# Nanobody variants against a bacterial DUF3293 domain-containing protein

A phenylalanine on a β-strand is the landmark of this site on a bacterial DUF3293 domain-containing protein, and all three CDRs of the starting nanobody meet its ring. Every structure and outcome here is a prediction, with no binding measurement behind it.

Target sequence: MHPAYFKTQFLTQELVELWPQEFVIVTAYATTGTQWPLEQNEAADRRLESELRVRGGWLMRLTGFSPSTGHAEPGWAFEMLFEEACDLGLRYLQDAIYHVTGDELSVSFCDDRRKQIPVGSFRERLHP

Starting nanobody: QLQLVESGGGLVQPGGSLRLSCEASGFTSGIAVMGWYRQAPGKQRELVAFIFRSGFTRYADSVKGRFTISRDNAKNTVYLQMNSLRPEDTAIYYCAAVQVTRDRSKRYWGKGTPVTVSS

In silico complex, binder last:
Amino acid sequence: MHPAYFKTQFLTQELVELWPQEFVIVTAYATTGTQWPLEQNEAADRRLESELRVRGGWLMRLTGFSPSTGHAEPGWAFEMLFEEACDLGLRYLQDAIYHVTGDELSVSFCDDRRKQIPVGSFRERLHP
Amino acid sequence: QLQLVESGGGLVQPGGSLRLSCEASGFTSGIAVMGWYRQAPGKQRELVAFIFRSGFTRYADSVKGRFTISRDNAKNTVYLQMNSLRPEDTAIYYCAAVQVTRDRSKRYWGKGTPVTVSS
Repeated sequence: MHPAYFKTQFLTQELVELWPQEFVIVTAYATTGTQWPLEQNEAADRRLESELRVRGGWLMRLTGFSPSTGHAEPGWAFEMLFEEACDLGLRYLQDAIYHVTGDELSVSFCDDRRKQIPVGSFRERLHP
Repeated sequence: QLQLVESGGGLVQPGGSLRLSCEASGFTSGIAVMGWYRQAPGKQRELVAFIFRSGFTRYADSVKGRFTISRDNAKNTVYLQMNSLRPEDTAIYYCAAVQVTRDRSKRYWGKGTPVTVSS
């Protein structure tokens, strides 16, 4: 698994008083090591947003930031079971997704290697 | 329109100090992250330090204890105090800013300011 996944920070524009006990973080932007045109990334993000809004439930915009490159990618935080989220990640061509239980952040491959690998405290990696 | 302007680079002897500044202008919404990256000849650009709007900081291991990043949110300006400079710190130093809006995030780079540590 790429080392950058363990260093990711999360940026939020909104004050969130109560985070769900369990949620996932997924981006539709091109996976690590692949570059898409900006318009392709944005189109994928709009499709993901639309799908999540049709599904309903808690949904929050959350941007992943990579300190090593300075790169930031918009994404979404939402309630979904781990296995379902991995399947969603595959549909959006993602190598990995994040999963949060309480304050524990983990990362997982979306494919048959899926396993929650601990990263650390979510709150320590979350910045307004 | 949107610009990052670095200053403070130059030639300094080993053990010396420099203070880099970077002012961000033209940004209509807040800048979530500001930071410094550097690129030595023949090497990839690497992280030096970054600072979040909250004031939380991170440093590359190679500069911990010698460099200090700080930020003035009112001026959208980031500073890098570089102490105990070594020849290995010789590089072009780039200011970076990450703007996050409702629909997008975008990383901006400055043009860079050269720092040479040499006797």

Residues are numbered sequentially along each chain, without an antibody scheme. The landmark is target Phe65, contacted by binder Val33, Phe50, Phe52 and Val98. Each variant makes one swap in the working design, the best one so far, and is compared with it.

## 1. S105F

Placing phenylalanine at CDR3 position 105 underperforms in silico. The original serine hydrogen-bonds to the backbone of target Ala72 and rests against Ala72 and Pro74. The variant cannot be placed reliably, so crowding by the ring is only an inference. Serine stays.

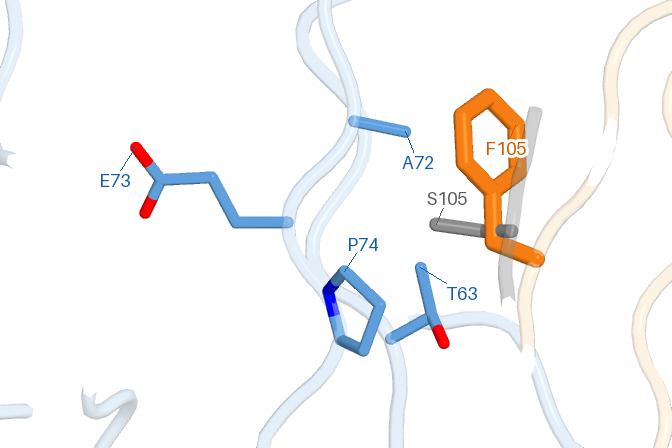
S105F near target Thr63, Ala72, Glu73 and Pro74, with the old side chain gray, the new one orange and target residues blue. These views use one predicted model apiece and draw its polar contacts as dashes; the description keeps to bonds found in a majority of the models.

## 2. S105M

Methionine at the same position ranks far lower than serine and is dropped. Again no dependable complex emerges. The space beside target Ala72 may be too tight even for a flexible chain, though size alone does not explain why methionine fares worse than phenylalanine.

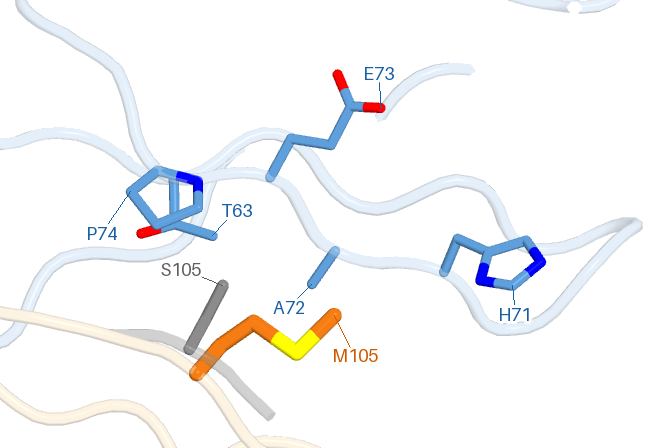
S105M beside target Thr63 and the stretch from His71 to Pro74.

## 3. F56R

The CDR2 swap F56R is expected to enhance affinity. Phe56 lay against target His127, whereas arginine hydrogen-bonds to the backbone of target Leu126. A long hydrogen-bond donor seems to suit the backbone near the target's C-terminus. Although binder Val100 loses its packing against target Gln13, Arg56 joins the working design.

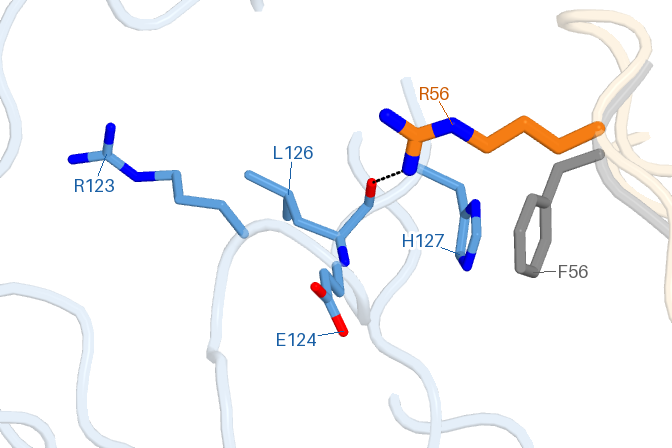
F56R with target Arg123, Glu124, Leu126 and His127.

## 4. R58V

The calculation disfavors R58V, also in CDR2. Arginine only grazes target Gln9 and Glu124, and valine merely brushes target Pro67. Such faint contacts hardly explain the result, although losing a positive charge near Glu124 could contribute. Arg58 is retained.

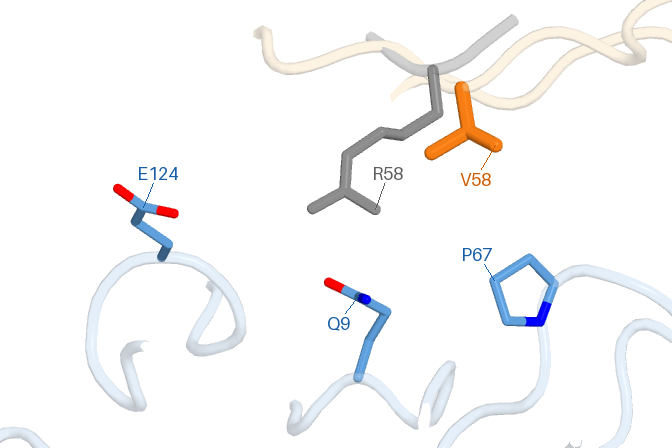
R58V with target Gln9, Pro67 and Glu124.

## 5. D103E

Lengthening this CDR3 acid leaves the ranking essentially unchanged. Aspartate makes marginal contact with target Arg61 and Pro74, while glutamate hydrogen-bonds to Arg61 through its own backbone. That bond needs no particular side chain, which may be why the extra length brings nothing. Asp103 remains.

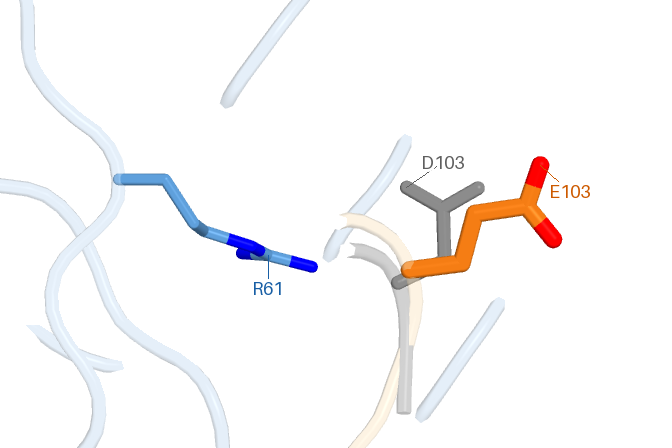
D103E next to target Arg61.

## 6. R104L

With leucine at CDR3 position 104, the variant ranks about level with the working design. Arginine's salt bridge to target Glu42 disappears, and leucine finds no lasting partner. Binder Ser105 also shifts its hydrogen bond from the target's Ala72 backbone to Thr63. Either the bridge is worth little or the rearrangement offsets its loss. The swap is not kept.

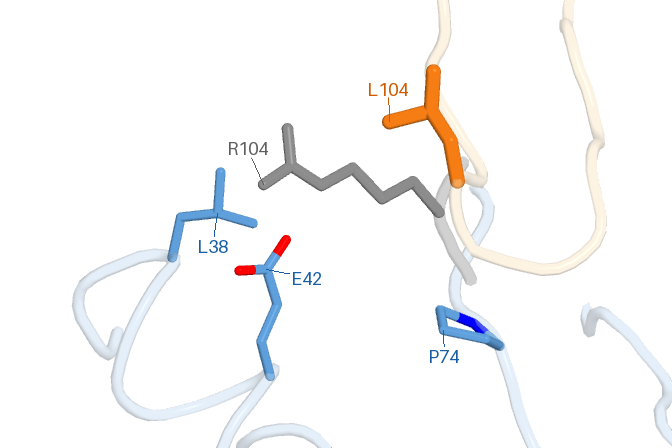
R104L with target Leu38, Glu42 and Pro74.

## 7. R104K

Lysine in place of Arg104 is neither favored nor disfavored. It preserves the salt bridge to target Glu42. Since arginine, lysine and leucine all fare alike, this position appears tolerant. The working design keeps arginine.

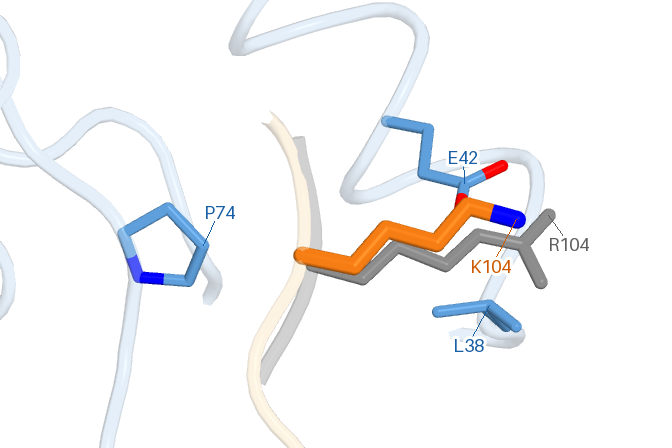
R104K with target Leu38, Glu42 and Pro74.

## 8. F52Q

Glutamine at CDR2 position 52 is far inferior by the score. Phe52 spreads across target Gln9, Leu11, Phe65 and His127, while the variant has no trustworthy placement. A polar amide probably cannot replace a broad ring on this partly hydrophobic patch. Phe52 stays.

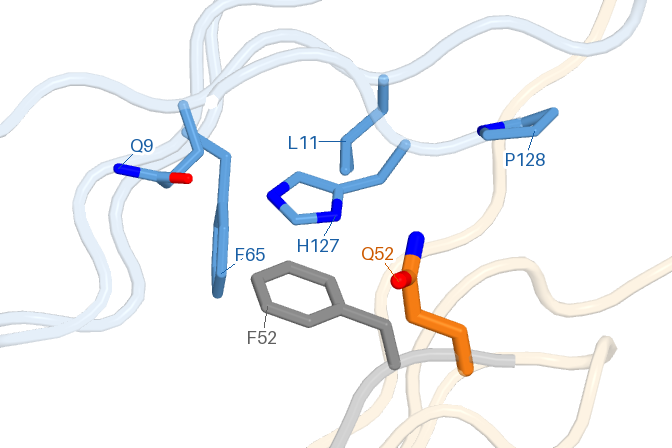
F52Q among target Gln9, Leu11, Phe65, His127 and Pro128.

## 9. V33F

The CDR1 swap V33F underperforms badly in silico. Valine nestles against target Leu11 and Phe65, and with phenylalanine the modelled complex is too uncertain to read. Both side chains are hydrophobic, so excess bulk is the likelier problem. Val33 is retained.

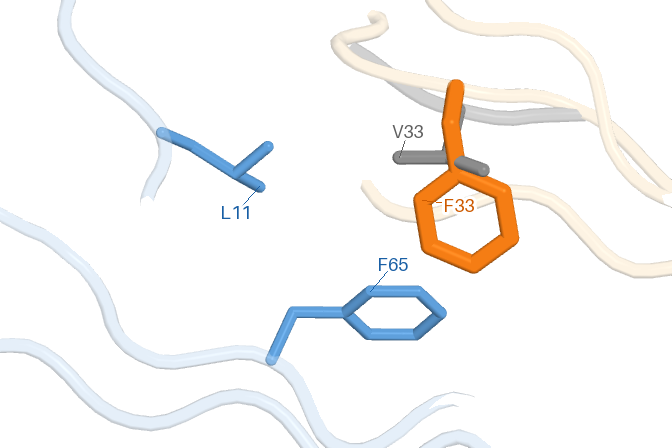
V33F facing target Leu11 and Phe65.

## 10. S105A

Trimming CDR3 Ser105 to alanine outperforms the working design in silico. The hydrogen bond to the backbone of target Ala72 goes, but packing against that residue persists. Taken with the phenylalanine and methionine variants, this suggests that a compact fit matters more here than the hydroxyl, which must shed water to make its bond. Ala105 is carried forward with Arg56.

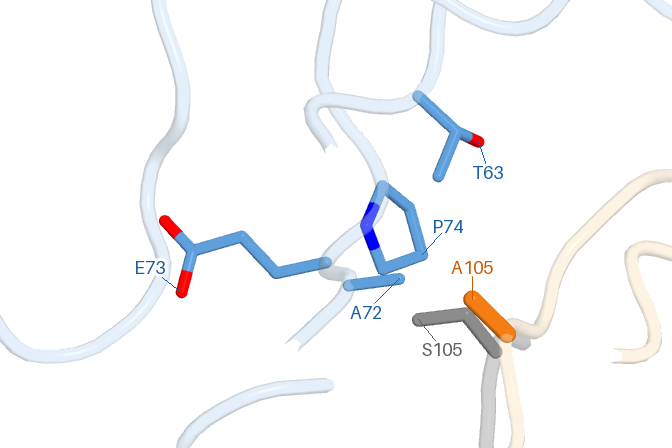
S105A with target Thr63, Ala72, Glu73 and Pro74.

## 11. R53G

Changing the binder's Arg53, in CDR2, to glycine is expected to reduce affinity sharply. The contacts do not account for this: arginine only skims target Thr12 and Pro128, and glycine has no steady partner. Glycine might loosen the loop that presents the neighboring Phe52. Arginine stays.

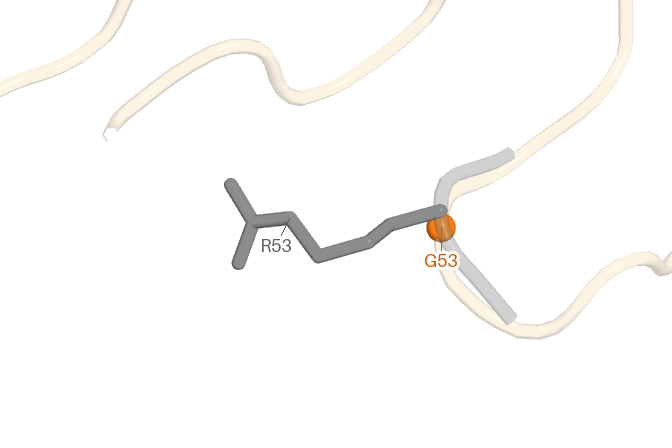
R53G, with the old binder laid onto the new pose and no target residue close enough to draw.

## 12. F52Q

Repeated with Ala105 in place, F52Q ranks far lower once more. The swap removes the ring that covers target Gln9, Leu11, Phe65 and His127, and no reliable pose results. The change in CDR3 evidently does not compensate, so Phe52 remains.

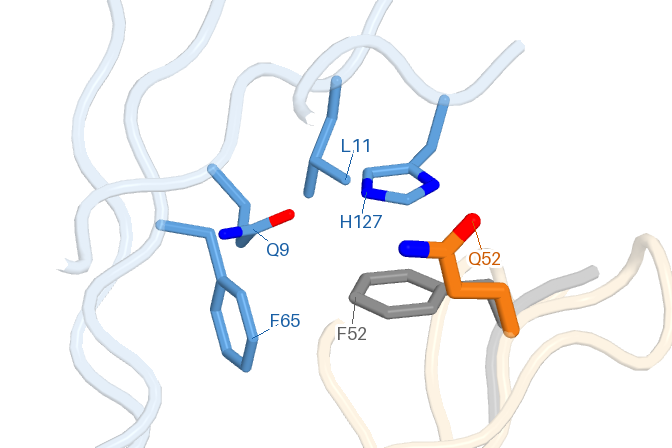
The F52Q variant laid onto the earlier design's pose, with target Gln9, Leu11, Phe65 and His127.

## 13. R107T

Threonine at CDR3 position 107 is favored by the calculation. Arginine hydrogen-bonded to the backbone of target Thr69; threonine bonds to that of Gly70 instead and keeps the packing against Gly70. Binder Tyr37 gains packing with target Pro67, and binder Ala105 with target Glu73, while binder Phe52 loses touch with target Phe65. The shorter side chain may let this target loop settle more snugly. Thr107 enters the working design.

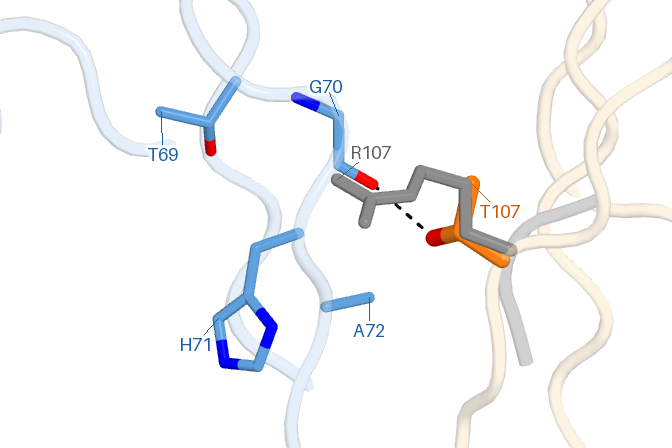
R107T along target Thr69, Gly70, His71 and Ala72.

## 14. R56F

Returning CDR2 position 56 to phenylalanine is inferior by the score. In the working design, Arg56 now lies against target His127 and hydrogen-bonds to the backbone of target Glu124. Phenylalanine keeps only the packing, and binder Arg58 also loses its bond to that backbone. New contact between binder Ala105 and target Pro74 apparently falls short of compensating. The result agrees with variant 3, and Arg56 stays.

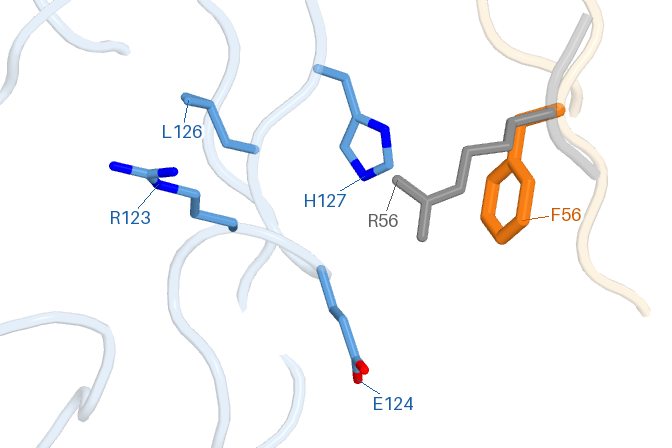
R56F with target Arg123, Glu124, Leu126 and His127.

## 15. T57L

The CDR2 swap T57L makes no appreciable difference in silico. Neither side chain holds a steady contact with the target. Binder Tyr37 loses its packing with target Pro67, and binder Arg58 its bond to the target's Glu124 backbone, which suggests that neither contact is decisive. Thr57 is kept.

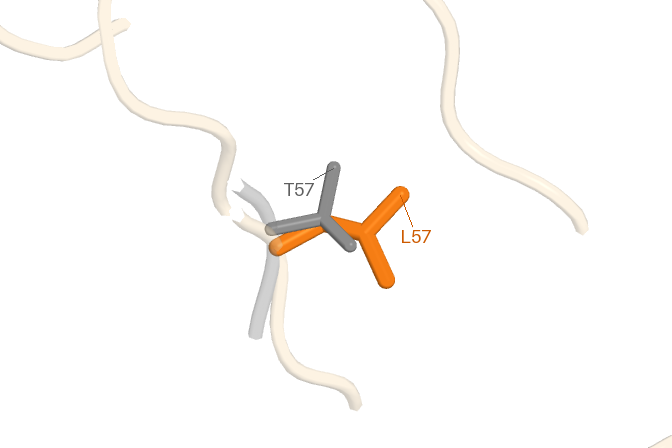
T57L, with no target residue close enough to draw.

## What this target wants from a binder

The best design overall is variant 13, which combines F56R, S105A and R107T. It ranks far higher than the start, and its interface is predicted with confidence.

Final nanobody: QLQLVESGGGLVQPGGSLRLSCEASGFTSGIAVMGWYRQAPGKQRELVAFIFRSGRTRYADSVKGRFTISRDNAKNTVYLQMNSLRPEDTAIYYCAAVQVTRDRAKTYWGKGTPVTVSS

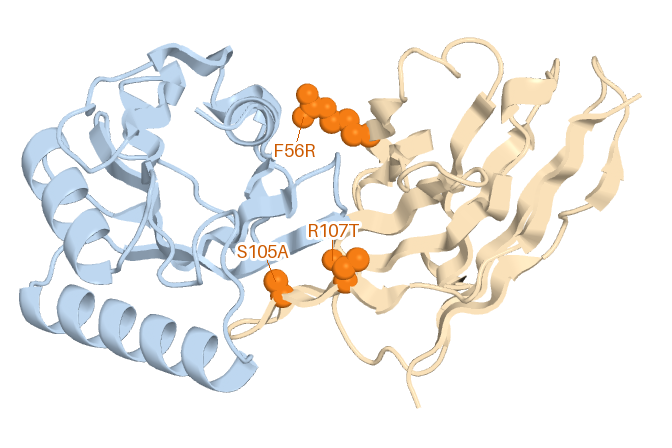
The whole final complex, with the target pale blue, the binder pale orange and the side chains changed by F56R, S105A and R107T as orange spheres.

The predictions favor a closely fitted hydrophobic core over target Leu11 and Phe65, with a compact valine at binder position 33 and an aromatic ring at 52. Binder Phe50, Val98 and Val100 complete this core, and framework Tyr37 and Leu47 meet the target loop around Pro67, though none of these five is varied here.

Around the core, the calculation prefers side chains that fit against the target's backbone: arginine at binder position 56 to donate a hydrogen bond near the C-terminus, a small alanine at 105 against Ala72, and a short, polar threonine at 107 to bond with Gly70. The binder's arginines at 53 and 58 are best retained, for less certain reasons, while positions 57, 103 and 104 tolerate the swaps tried. The changes to avoid, by these predictions, are bulk at 33 or 105, glutamine at 52, glycine at 53, phenylalanine at 56 and valine at 58.